The target is an acyl carrier protein from Alphaproteobacteria, one of a family of small proteins that carry growing acyl chains between enzymes. The site is a largely helical surface, with some loop residues, where charged and hydrophobic side chains lie close together.

Target sequence: MSADSETSQEPVAEGAKAAAKPLPSRAVIDETLRSILVDVLGLDADDVETFDRDTGLFGELPELDSMAVAGLLTEIEDRLEIVIEDDEVDGEMLETFGGLMDFIETKTLLD

The binder is a nanobody, which starts as: EVQLVESGGGLVQAGGSLRLSCAASGFTFSGDVLYWYRQAPGKQRVVVASIFSFGMTIYSNSVKGRFTISRDNAKNTVYLQMNSLKPEDTAVYYCARARHDPEDYIEHWGQGTQVTVSS

Backbone model:
């Protein structure tokens, strides 16, 4: 079961964002992150579909170099509507697909 | 079986401090994120602090700078140090272990500990 499609146009106060707008489910976050990896890194979508929690990213994927990290984080912020602070960027959060998923999910739950 | 038991809650004046504890059994902290959630009256449970297996911590903006999550591996215990408490911190606090295996969606909660901050 995927999260509801929140292309909904319900106009609600920003301060009640969590109450007025469903939080994305882990399945939606997972699907979105895979799409971002394809778009930013130019990876084969079928290959990205096989990524699991332990799949190596930074330091393992040659496509994910230092410059690509900046683009990846920007797209994550844009598409998942989170803010990533400079002091939260850590090589270990980018080390595996699962670690990055954990980070993103945590950021969506905080607000 | 995984079990999480929170303790350390209570009544405290605004500006005071409390330290919550969460004793974990039935698992070792390996690859999972541990959370402190809170649920204020009439509100949804929200994450206030998290600690990753690799040591990173993340806080909600409402508690950043006032709360500190930590873990003692030898005691298999997660803590939440809460300083400069405000009435809006009044809530039931839960520790939680999030699942991160798509094939085994396990989410574990403690029973919660009440924190009440009077002004």

All structures and binding outcomes here are computed predictions, not measurements. Residues are numbered sequentially along each chain, without an antibody numbering scheme.

At the start, the binder's CDR2 lays Phe52, Met56 and Ile58 against target Phe103, and Phe54 against target Glu92 and Met93. In CDR1, Tyr35 hydrogen-bonds to target Thr106, and Gly31 makes a backbone hydrogen bond with target Arg53. CDR3 meets target Arg26. Each variant is built on the best design so far, the incumbent, and compared with it.

The modeled complex suggests that His100 to Phe, in CDR3, leaves binding about the same. Histidine hydrogen-bonds to target Arg26. Phenylalanine gives up that bond, still rests against target Arg26 and Asp102, and also reaches Glu105 and Leu109. The added packing may offset the lost bond, and the starting design stays.

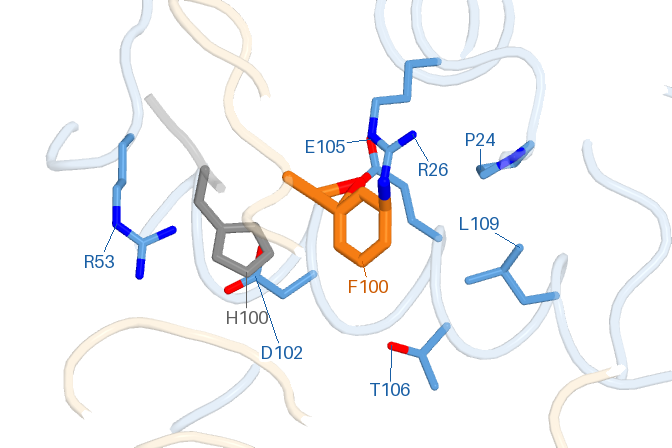
His100 to Phe, with the old side chain in gray, the new in orange, and target residues including Arg26, Asp102 and Glu105 in blue. These views use one predicted model apiece and draw its polar contacts as dashes; the discussion ignores those that don't recur across predictions.

For Tyr35 to Gly, in CDR1, the prediction is severely impaired binding. Glycine removes both the ring that lies against target Thr106 and the hydroxyl that bonds to it, and the binder can no longer be placed reliably. Tyr35 is retained.

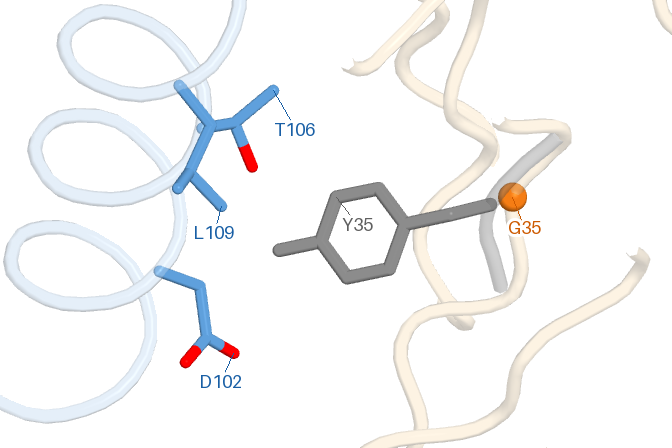
Tyr35 to Gly, laid onto the earlier pose beside target Asp102, Thr106 and Leu109.

Ile58 to Leu, in CDR2, brings a predicted gain in affinity. Leucine keeps isoleucine's contacts with target Phe103, Thr106, Lys107 and Leu110, and adds Glu88. Moving the branch one carbon outward probably fits the same hydrophobic volume better to this surface. The variant becomes the incumbent.

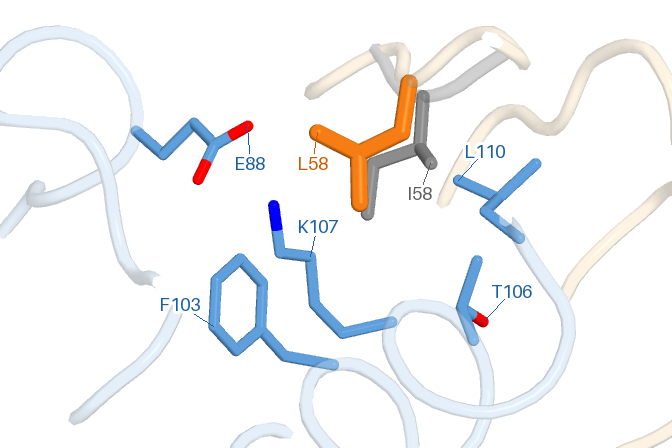
Ile58 to Leu among target Glu88, Phe103, Thr106, Lys107 and Leu110.

The sequence containing Leu58 to Ser is predicted to bind far more loosely, and no dependable pose emerges. Short, polar serine presumably cannot cover target Phe103 and its neighbors as leucine does. Leu58 stays.

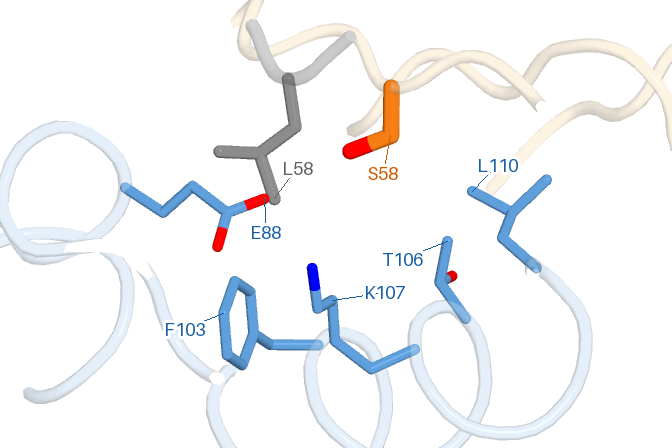
Leu58 to Ser, with target Phe103, Thr106 and Lys107.

Phe54 to Asp, in CDR2, produces looser computed binding than the incumbent. The ring touches target Glu92, Met93 and Gly99, whereas aspartate keeps only Glu92 and brings two negative charges together. Repulsion and lost hydrophobic contact may both contribute. The binder also shifts, its Met56 leaving target Phe103, and the mutation is dropped.

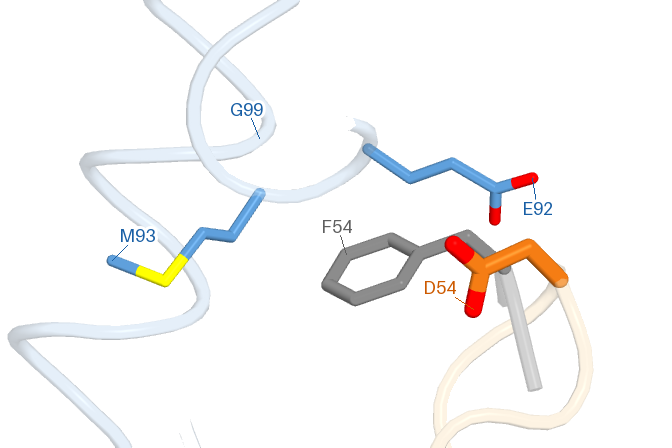
Phe54 to Asp beside target Glu92, Met93 and Gly99.

Modeling suggests that Phe52 to Asn, also in CDR2, greatly loosens binding. Phenylalanine lies across target Asp102, Phe103 and Thr106, but asparagine finds no lasting partner, and binder Phe54 loses target Met93. A small amide seems a poor substitute for nonpolar packing here. The incumbent stands.

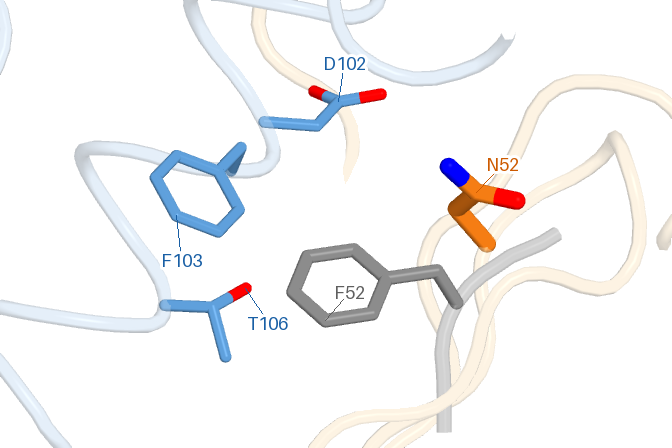
Phe52 to Asn, with target Asp102, Phe103 and Thr106.

For Pro102 to Leu, in CDR3, the model predicts impaired binding. Proline only grazes the target, around Asp30, Arg34 and the loop from Phe51 to Arg53. With leucine the pose moves and a backbone hydrogen bond forms to target Arg26, while binder His100 loses its bond to target Glu105. These mixed changes do not clearly explain the loss. Proline is kept.

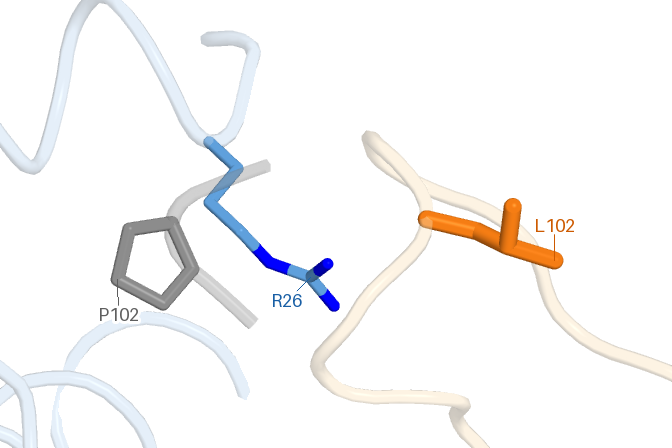
Pro102 to Leu near target Arg26, with the old binder laid onto the new pose.

Phe52 to Leu yields a gain in predicted affinity. Leucine touches the same target residues as the ring, Asp102, Phe103 and Thr106, so aromaticity appears unnecessary. The pose adjusts and binder Ser53 gains a hydrogen bond to target Arg53, perhaps because a smaller hydrophobe lets CDR2 settle differently. Leu52 is carried forward.

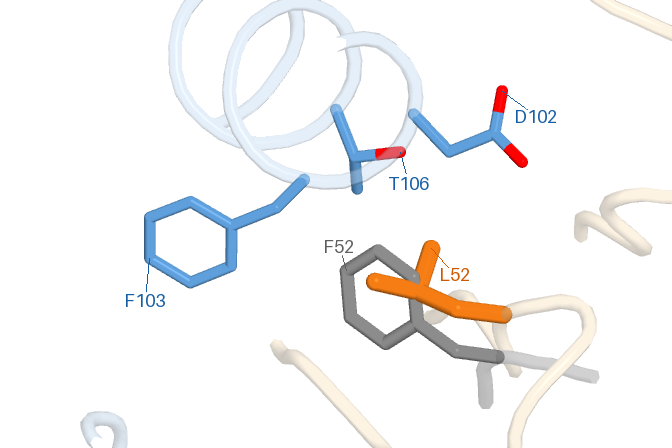
Phe52 to Leu against target Asp102, Phe103 and Thr106.

The sequence combining Tyr35 to Phe in CDR1 with Ala98 to Asp and His100 to Tyr in CDR3 is predicted to bind more tightly. Phe35 loses the hydrogen bond to target Thr106 but still presses against Thr106 and Leu109. Asp98 forms a salt bridge with target Arg26, where alanine had no consistent contact.

Tyr100 gives up histidine's bond to target Glu105, but hydrogen-bonds to target Asp30 and Arg34 and packs against Phe97 and Met101. A ring with a polar tip plausibly suits this mixed surface. All three mutations enter the incumbent, and since they arrive together, none can take sole credit.

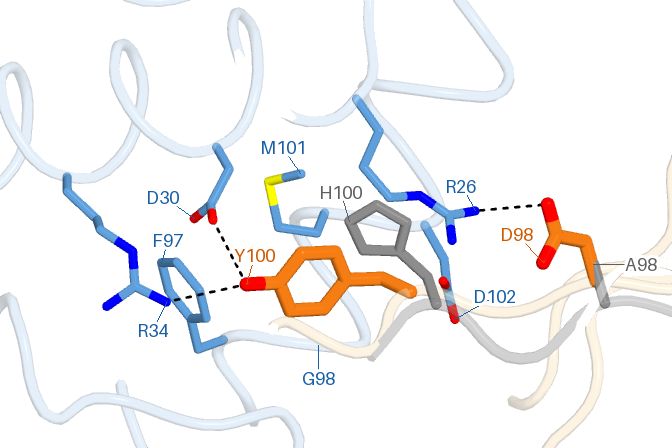
His100 to Tyr and Ala98 to Asp, with target Arg26, Asp30, Arg34, Phe97 and Met101.

Leu58 to Tyr produces much looser modeled binding. Tyrosine keeps leucine's partners and touches target Leu110 as well, yet elsewhere binder Phe35, Phe54 and Met56 lose target Thr106, Gly99 and Phe103, respectively. The larger ring may prop its neighbors away from the surface, so its own contacts can mislead. Leucine remains.

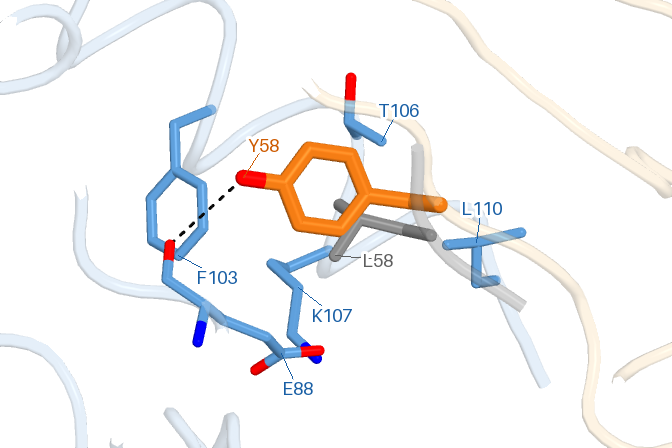
Leu58 to Tyr among target Glu88, Phe103, Thr106, Lys107 and Leu110.

The modeled complex indicates that Tyr100 to Phe loosens binding. Only a hydroxyl is removed, but the hydrogen bonds to target Asp30 and Arg34 vanish, the pose moves, and the ring merely brushes target Arg26 and Arg53. This single change suggests that the hydroxyl holds the ring in place. Tyr100 stays.

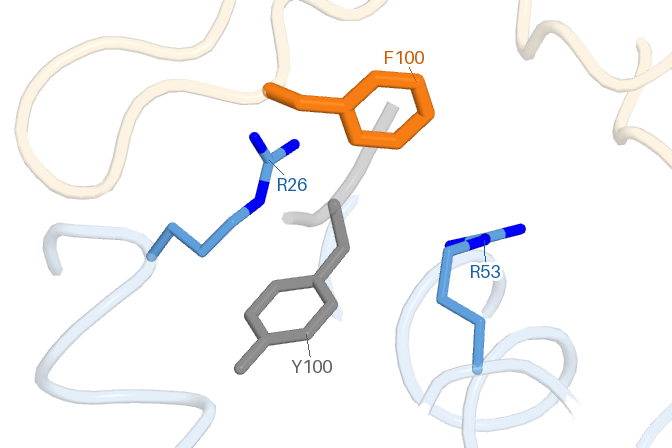
Tyr100 to Phe near target Arg26 and Arg53, with the old binder laid onto the new pose.

For Asp104 to Glu, in CDR3, the prediction is improved binding. The side chain keeps its charge and grows by one methylene. Both versions make only glancing contact with target Arg26, so the contacts do not account for the gain. Glu104 joins the incumbent.

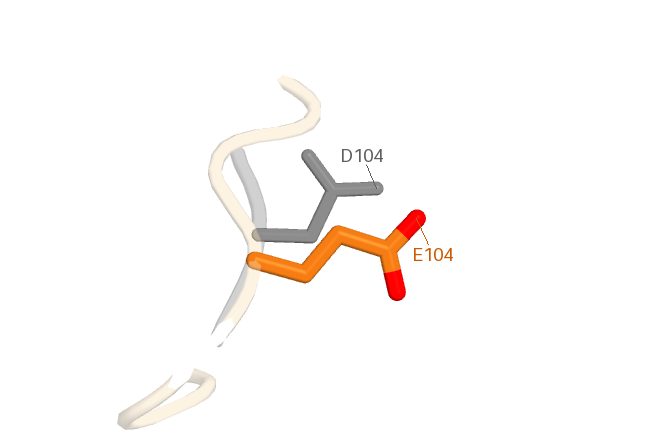
Asp104 to Glu, with no target residue close enough to draw.

Leu52 to Tyr brings a large predicted loss of affinity. Leucine sits against target Phe103 and Thr106, while the tyrosine variant has no trustworthy pose. Phenylalanine was accommodated here in earlier designs, so the hydroxyl's polarity or extra length may matter more than the ring itself. Leu52 is retained.

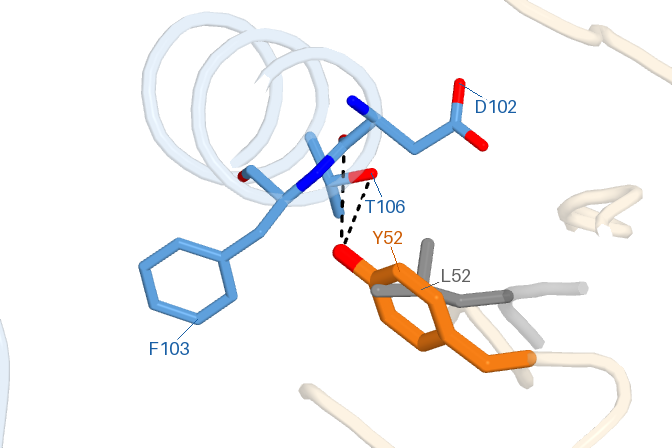
Leu52 to Tyr, with target Asp102, Phe103 and Thr106.

The sequence containing Tyr100 to Gln is expected to bind far more loosely. Glutamine hydrogen-bonds to target Arg53 in a shifted pose, but loses tyrosine's contacts with target Asp30, Arg34, Phe97 and Met101. The ability to hydrogen-bond is apparently not enough without the ring's shape and reach. The incumbent is unchanged.

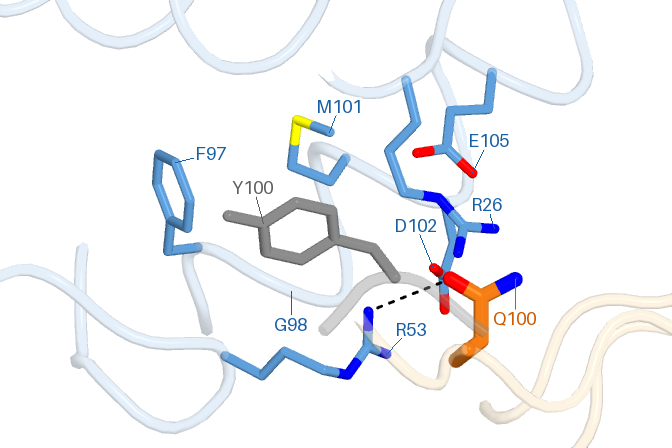
Tyr100 to Gln, with target Arg26, Arg53, Phe97 and Met101.

Tyr100 to Glu produces looser predicted binding than the incumbent. Although the target offers arginines nearby, glutamate holds no stable contact. The binder shifts, and its Gly31 loses the backbone hydrogen bond with target Arg53. A negative charge does not seem to replace tyrosine's packing and bonding, and the variant is set aside.

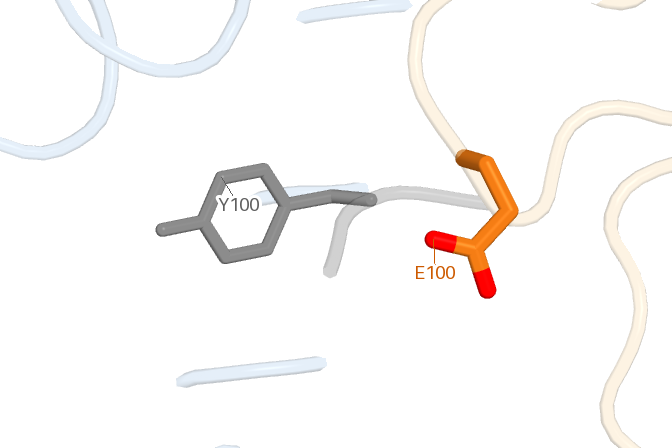
Tyr100 to Glu, with the old binder laid onto the new pose and no target residue near enough to draw.

Modeling suggests that Pro102 to Asp in the binder loosens binding. In the incumbent, proline rests against target Asp52; aspartate only skims target Arg26. The pose changes, and binder Gly31 and Arg99 lose contact with target Arg53. Since leucine also moves the pose and fares worse, proline's constrained backbone may help shape CDR3. Proline stays.

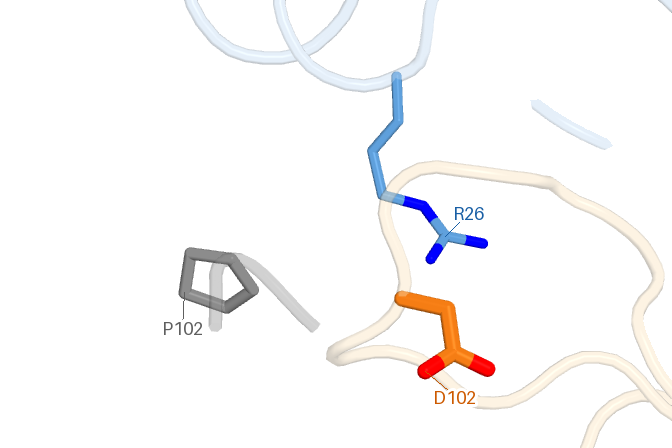
Pro102 to Asp near target Arg26, with the old binder laid onto the new pose.

The best design overall carries Tyr35 to Phe, Phe52 to Leu, Ile58 to Leu, Ala98 to Asp, His100 to Tyr and Asp104 to Glu. It is predicted to bind far better than the starting design, with a confidently modeled interface.

Final sequence: EVQLVESGGGLVQAGGSLRLSCAASGFTFSGDVLFWYRQAPGKQRVVVASILSFGMTLYSNSVKGRFTISRDNAKNTVYLQMNSLKPEDTAVYYCARDRYDPEEYIEHWGQGTQVTVSS

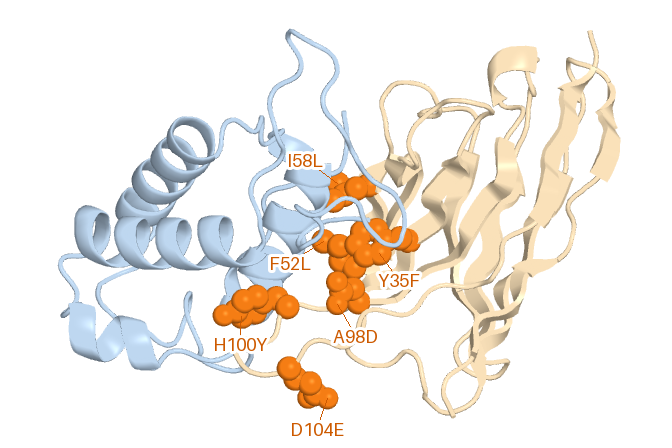
The whole final complex, with the target in pale blue, the binder in pale orange and the side chains that differ from the start as orange spheres.

The predictions favor a binder that covers the target helix around Phe103 and Thr106 with well-sized hydrophobic side chains. That means leucine at binder positions 52 and 58 and a ring at 35, with Phe54 alongside on target Glu92 and Met93. In CDR3 they favor Tyr100, which combines packing on target Phe97 and Met101 with hydrogen bonds to target Asp30 and Arg34. Binder Pro102 is preferred, as is Glu104 for reasons unclear. Binder Asp98 pairs with target Arg26, though its contribution is never tested alone.

The same predictions argue against small polar residues or tyrosine at binder positions 52 and 58, glycine at 35, and an acid at 54 beside target Glu92. They also discourage exchanging Pro102 for leucine or aspartate, and giving up either the ring or the hydroxyl of Tyr100.